Designing a minibinder against a Rhabditida WD-repeat protein

A phenylalanine sits midway along a strand of the target, a WD-repeat domain-containing protein from Rhabditida, and a 64-residue minibinder is modelled folding around it. Every structure here is computed, and every gain, loss or tie is an estimate rather than a measurement.

Target sequence: INCINVLRKQVIVGTFLGQMLFYSTVTGQLMVEVNAHVRQINAIAVAPESAYVMSASEDSVVRIWKLHTRKPDVYRVEWRHSEVLENMPLMGAQFTNGRGSAFVVAAYDYAKLFFYRIVKKPVSSTRD

Starting binder: GPYPEVERVPIPINNPRDLARLVELIRESNLEARAEAARLAAAGLSEEEYDAGDLWPPPDALYQ

Co-folded model of the target and the binder:
Amino acid sequence: INCINVLRKQVIVGTFLGQMLFYSTVTGQLMVEVNAHVRQINAIAVAPESAYVMSASEDSVVRIWKLHTRKPDVYRVEWRHSEVLENMPLMGAQFTNGRGSAFVVAAYDYAKLFFYRIVKKPVSSTRD
Amino acid sequence: GPYPEVERVPIPINNPRDLARLVELIRESNLEARAEAARLAAAGLSEEEYDAGDLWPPPDALYQ
Repeated sequence: INCINVLRKQVIVGTFLGQMLFYSTVTGQLMVEVNAHVRQINAIAVAPESAYVMSASEDSVVRIWKLHTRKPDVYRVEWRHSEVLENMPLMGAQFTNGRGSAFVVAAYDYAKLFFYRIVKKPVSSTRD
Repeated sequence: GPYPEVERVPIPINNPRDLARLVELIRESNLEARAEAARLAAAGLSEEEYDAGDLWPPPDALYQ
């Protein structure tokens, strides 16, 4: 166990091997194991209003996942987005609001934080 | 497009003014998100219809 968080009655564990492990707080059972990264996960953040999970890793990648828990038979963790911070092992990550529309990432030995936000996008047919 | 465009803003942390700038960017972003949510609620859109506003959509779910 390298890092831990909680979302929607799940304990989410990030491992030294780059896995996310999701345990039910209700039953204590391991619900899903996600091979999220190729190096250790240093931070797990959550956006509780939208059920997003963010993982940040020594492999210089931050990923956003959606947690689906409403139906036990279709319990799943679904990849949604990745950002790569080339040659920057990541040490921290946090969503800046509960919906998960923006986030901050921190890397080792950098005197900078990296703020990410969604820019409103035109649909392809309405771009002017 | 079907995938969000994401802006990355590097913020130096060795200057208090740059950290204050980060706080302001976060505040602006949160106000924009709140206004979007209010607009959709006023239009009466359900969570399923609100999927057109899904922040991080699945890669193959959007054709718009």

That phenylalanine is the target's F115. The binder's strand pairs with the target's through backbone hydrogen bonds, its first helix covers F115 with L22, L25 and I26, and a later loop reaches the target's Y52, W79 and R80. Mutations always belong to the binder. Each design is built on the current lead, initially the starting binder, and compared with it.

Assuming the binder acquires L55F+P59Q, the predicted complex is about as stable as before. In the loop, F55 keeps the leucine's contacts with target R99, S101 and I118, while Q59 stays against target W79 and hydrogen-bonds to the R80 backbone. These modest exchanges are not carried forward.

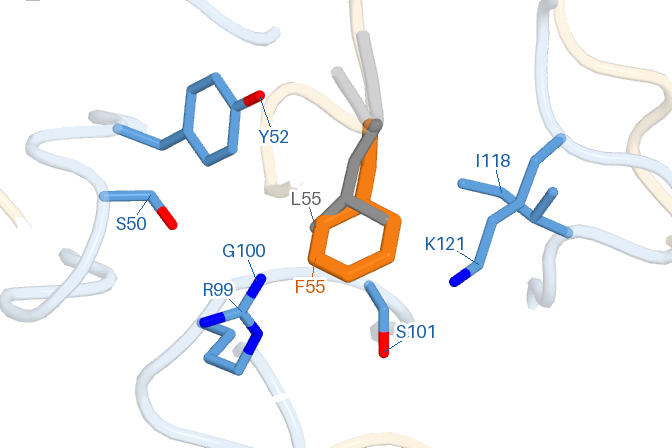
L55F near target Y52, R99 and I118, with the old side chain gray, the new one orange and target residues blue. These views use one predicted model apiece and draw its polar contacts as dashes; only those that persist from model to model count as bonds in the text.

P4A+E28D has essentially no effect on predicted binding. Alanine gives up the proline's contact with target I118, and helix position 28, which only grazed target R117, drifts out of contact. Neither side chain seems to contribute much at this stage, and the lead stands.

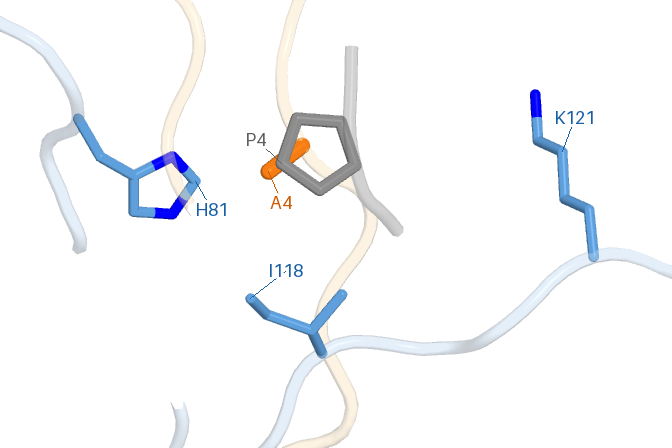
P4A with target H81, I118 and K121.

Swapping in Y3L+R8I is expected to leave a far weaker binder, with no reliable pose. Y3 hardly reached the target, whereas strand residue R8 lay across target F114 and Y116 and hydrogen-bonded to the latter. Isoleucine cannot make that side-chain bond, so R8I is the likelier cause. Both are dropped.

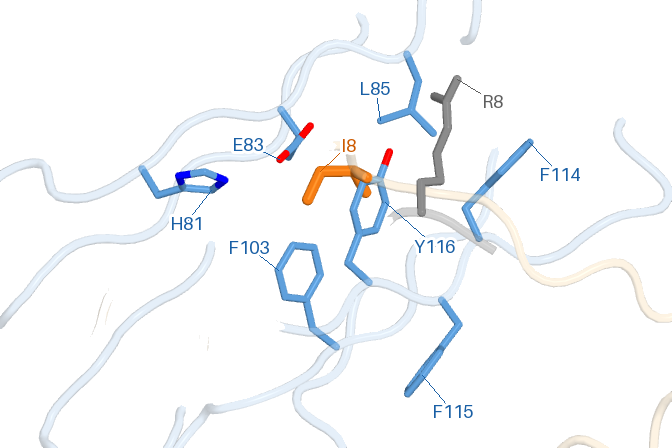
R8I, overlaid on the earlier pose, with target F114 and Y116.

For E7D+L55F+P59Y, predicted affinity comes out flat. The shorter D7 retains the backbone bond and salt bridge to target R117, F55 behaves as before, and Y59 only brushes target W79. The lead is unchanged.

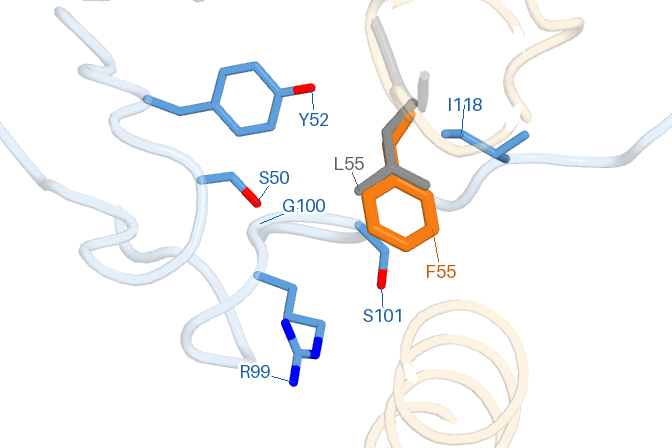
L55F with target Y52, R99, S101 and I118.

The I13V+W56V variant seemingly matches the lead in computed affinity, and is not kept. V13 preserves the backbone bond to target A111, but V56 retains only target R80 from the tryptophan's broad footprint. Binder Y3 moves onto target Y52 and I64, which may compensate.

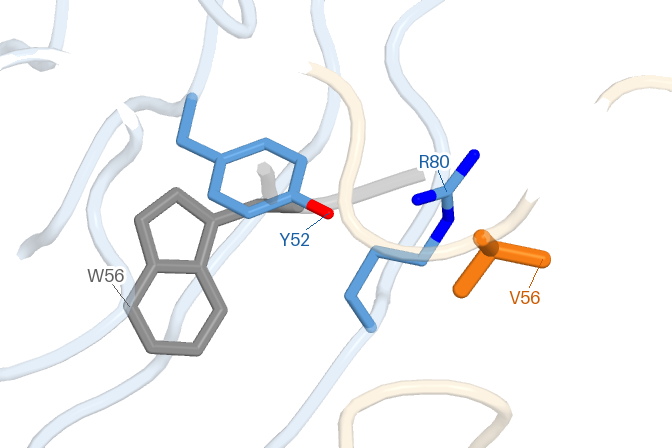
W56V with target Y52 and R80.

With E7R+V9E, the modelled complex is about as stable as the lead, which stays. R7 puts a positive charge beside target R117, but E9 takes over the salt bridge while leaving the F115 side chain. Both backbone bonds survive, suggesting that strand pairing matters more than which position supplies the acid.

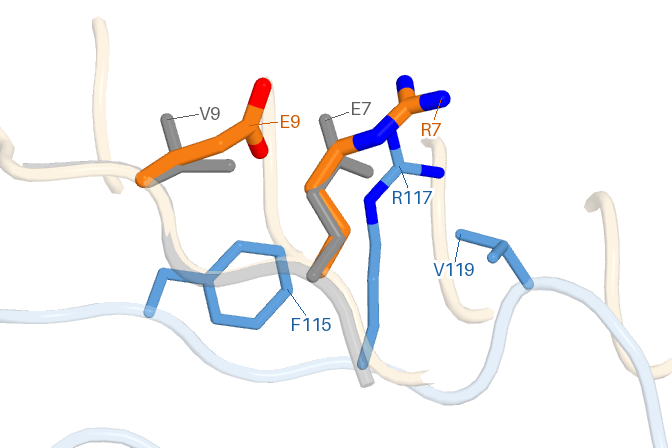
E7R+V9E with target F115, R117 and V119.

S29T+D54V greatly improves predicted binding and becomes the current lead. Threonine's extra methyl group lets the first helix rest on target A102, while V54 gives up the aspartate's bonds to target Y52 and R80. Elsewhere, binder A33 settles against target N97 and R99, and binder R34 pairs with target E49. A better-seated helix is a plausible explanation, though neither mutation is tested alone.

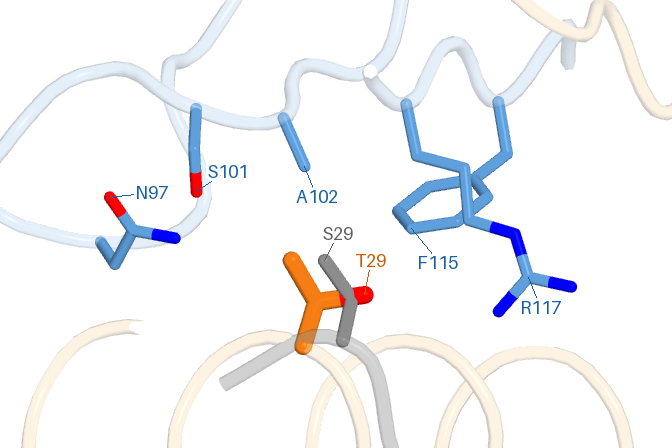
S29T with target A102, F115 and R117.

Swapping in P12D+E47D gives a stronger predicted binder, and both are carried forward. Position 12 remains at the margin of the interface. In the second helix, E47 sat near the target's like-charged E49, whereas D47 forms a salt bridge with target R70. Trading repulsion for attraction probably helps.

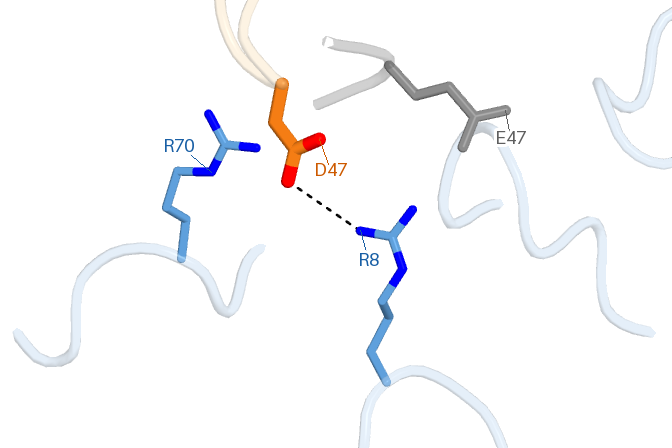
E47D with target R8 and R70.

For P2R+E5K+L55E, predicted affinity goes up, making this the current lead. R2 has no lasting contact, K5 keeps the backbone bond to target V119, and E55 leaves the surface that leucine covered. Binder V6 gains contacts with target H81 and I118, but the mutated residues' own contacts do not explain the improvement.

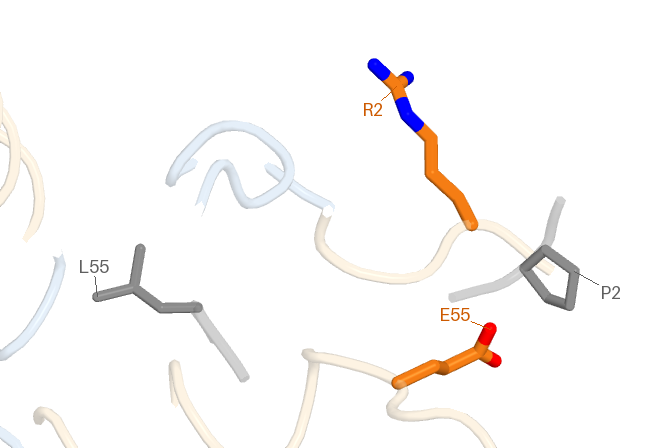
L55E and P2R, with no target residue close enough to draw.

The E48D+A52P variant appears to have lower computed affinity and is set aside. D48 gains a salt bridge to target R70, and P52 newly touches target S50 and Y52. However, the pose shifts and binder E36 loses its bridge to target R99. Proline lacks a backbone NH and may distort the second helix.

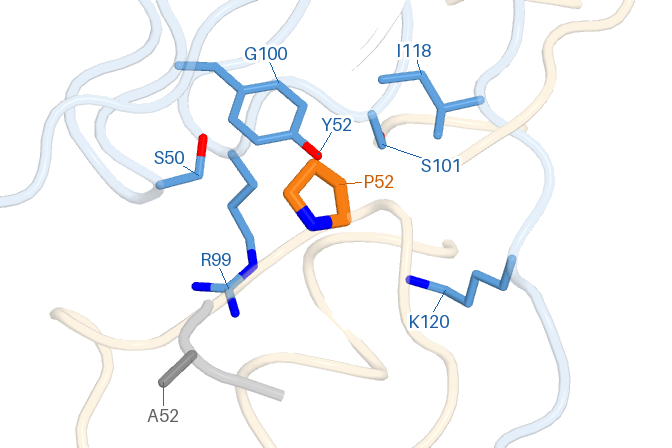
A52P with target S50, Y52, G100 and S101.

Should the binder acquire V9T+I11Y+D47L, the predicted complex is less stable. The strand's backbone bonds hold, but T9 loses side-chain contact with target F115, and Y11 moves from target L113 to F115. L47 cannot keep the salt bridges that D47 now makes with target K66 and R99. Any of these could contribute, and none is kept.

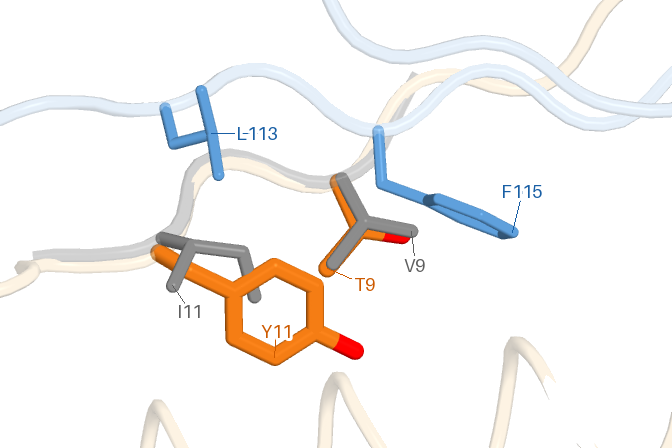
I11Y and V9T with target L113 and F115.

P4L+Y50V weakens predicted binding, so the lead stays. L4 adds a contact with target I118, but V50 in the second helix loses the tyrosine's hold on target K120 and V123. The pose shifts and binder R8 loses a salt bridge with target E83, perhaps because valine is too short to brace the helix.

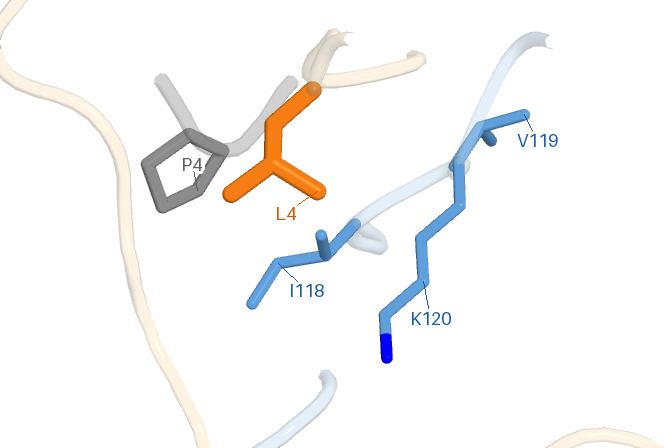
P4L with target I118, V119 and K120.

Swapping in L25F+E28G+E49P is expected to leave a much weaker binder, and all are discarded. F25 still touches target F115, but G28 removes a salt bridge that the lead makes with target R117. Binder position 49 has no stable contact either way. Glycine and proline both tend to destabilize helices, which may explain the accompanying shift in pose.

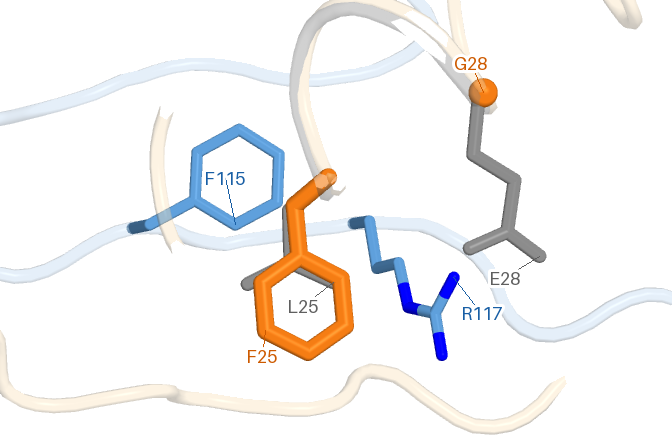
L25F and E28G with target F115 and R117.

For D47P+E48D, predicted affinity falls sharply, and the lead stands. P47 forfeits the bridges to target K66 and R99, and D48 scarcely reaches target R70. Together with the earlier leucine variant, this suggests that position 47 needs its negative charge.

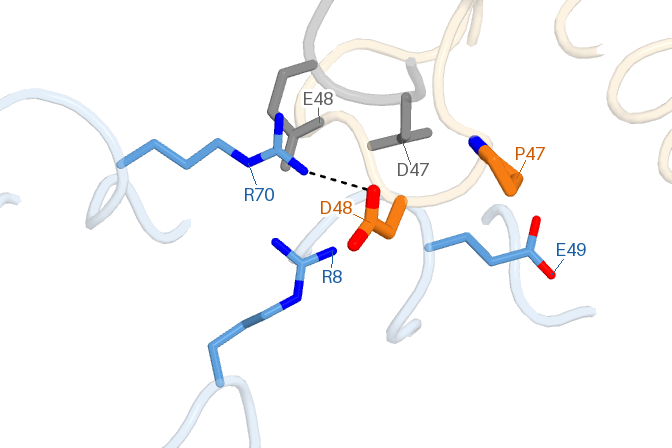
D47P+E48D with target R8, E49 and R70.

The I11W+D12M+N30S variant seemingly has far lower computed affinity, yields no dependable pose and is dropped. D12 and N30 were only glancing contacts, whereas I11 paired with target L113 and nestled against it. Tryptophan may be too bulky there, consistent with the earlier tyrosine design.

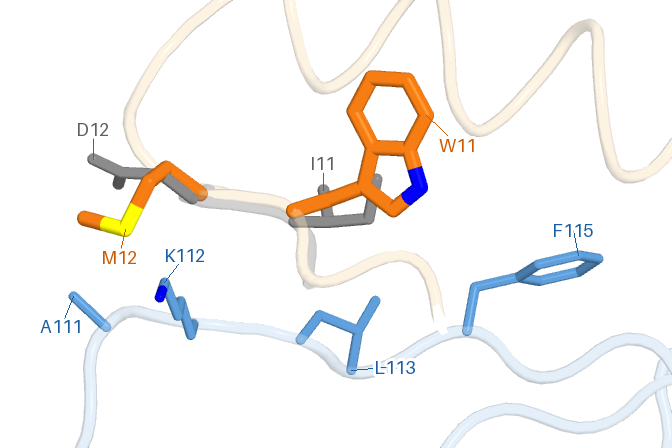
I11W and D12M with target A111, K112, L113 and F115.

If the binder takes on R8A+L22R, the modelled complex is much less stable. A8 still touches target Y116 but loses the arginine's polar bonds to target E83, V84 and Y116, and its contact with F114. R22 replaces a hydrophobic neighbor of target F115 with a charge that no longer touches it. Both changes look costly, and neither is kept.

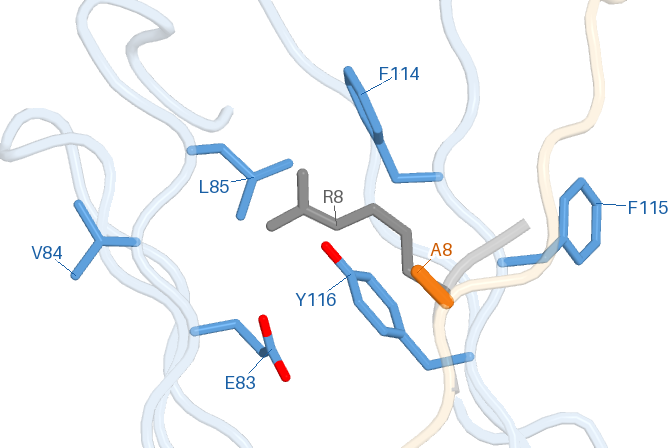
R8A with target E83, V84, F114 and Y116.

N14D+A33T greatly weakens predicted binding and is left behind. Loop position 14 remains peripheral. T33 exchanges contact with target N97 for a hydrogen bond to S101, while binder R8 loses its bridge to target E83. The branched threonine may crowd a spot that suits alanine, although the contacts do not clearly explain so large a drop.

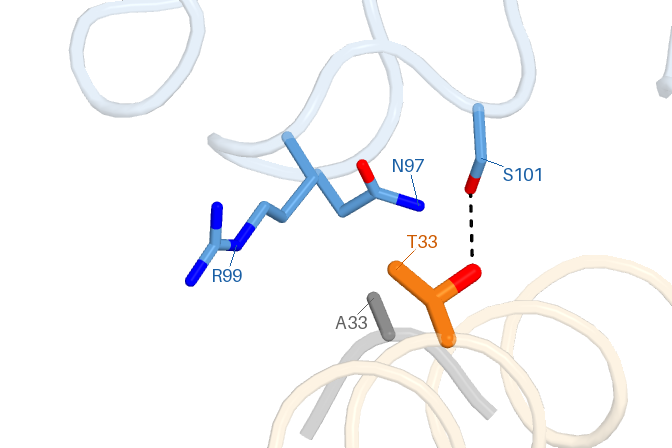
A33T with target N97, R99 and S101.

Swapping in E7I+E49Q leaves an equally good binder by prediction, so the lead is retained. I7 keeps the backbone bond and side-chain contact with target R117, and the binder's Q49 stays off the interface. Position 7 again appears tolerant.

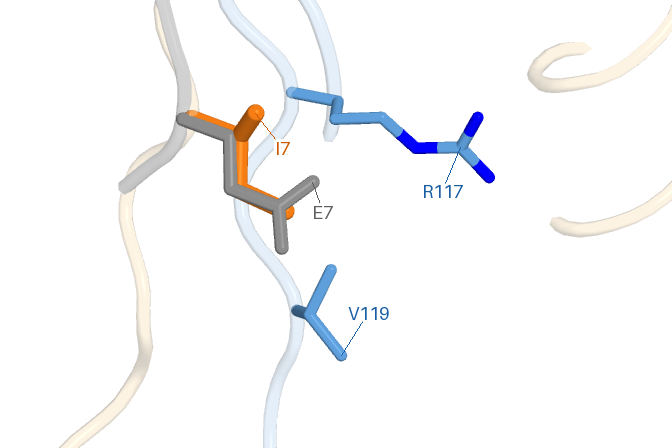
E7I with target R117 and V119.

The best design overall carries P2R+E5K+P12D+S29T+E47D+D54V+L55E. It has a confidently modelled interface and is predicted to bind far better than the starting binder.

Final binder: GRYPKVERVPIDINNPRDLARLVELIRETNLEARAEAARLAAAGLSDEEYDAGVEWPPPDALYQ

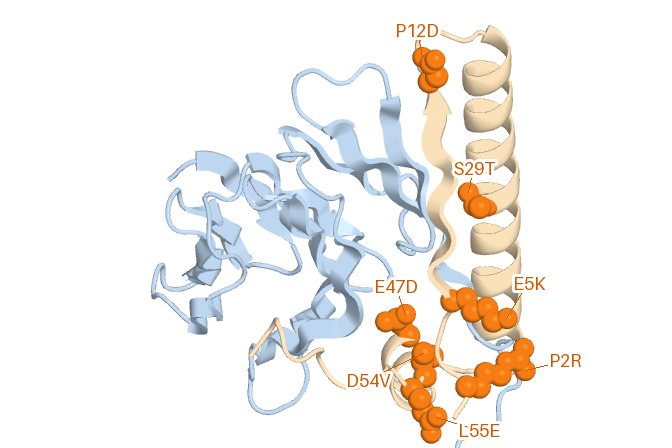
The final complex, with the target pale blue, the binder pale orange and side chains that differ from the start shown as orange spheres.

The predictions favor a binder that pairs residues 5 to 13 with the target's A111 to V119 stretch. On that strand they favor arginine at 8, reaching target E83, F114 and Y116, and compact hydrophobic side chains at 9 and 11, while position 7 accepts acidic, basic or aliphatic residues. In the first helix, they favor L22, L25, I26 and T29 around target F115, with a small alanine at 33.

Around this core, the predictions favor acidic binder residues facing the target's basic ones: E28 and E32 at R117, E36 at R99, and D47 and D51 near K66. They also favor keeping tyrosine at 50 against target K120 and V123, whereas loop positions 55, 56 and 59 appear more forgiving. They disfavor replacing the binder's R8 or D47, large aromatics at 11, a charge at 22, and proline or glycine in the helices. Because every design combines mutations, each single-position preference remains an inference.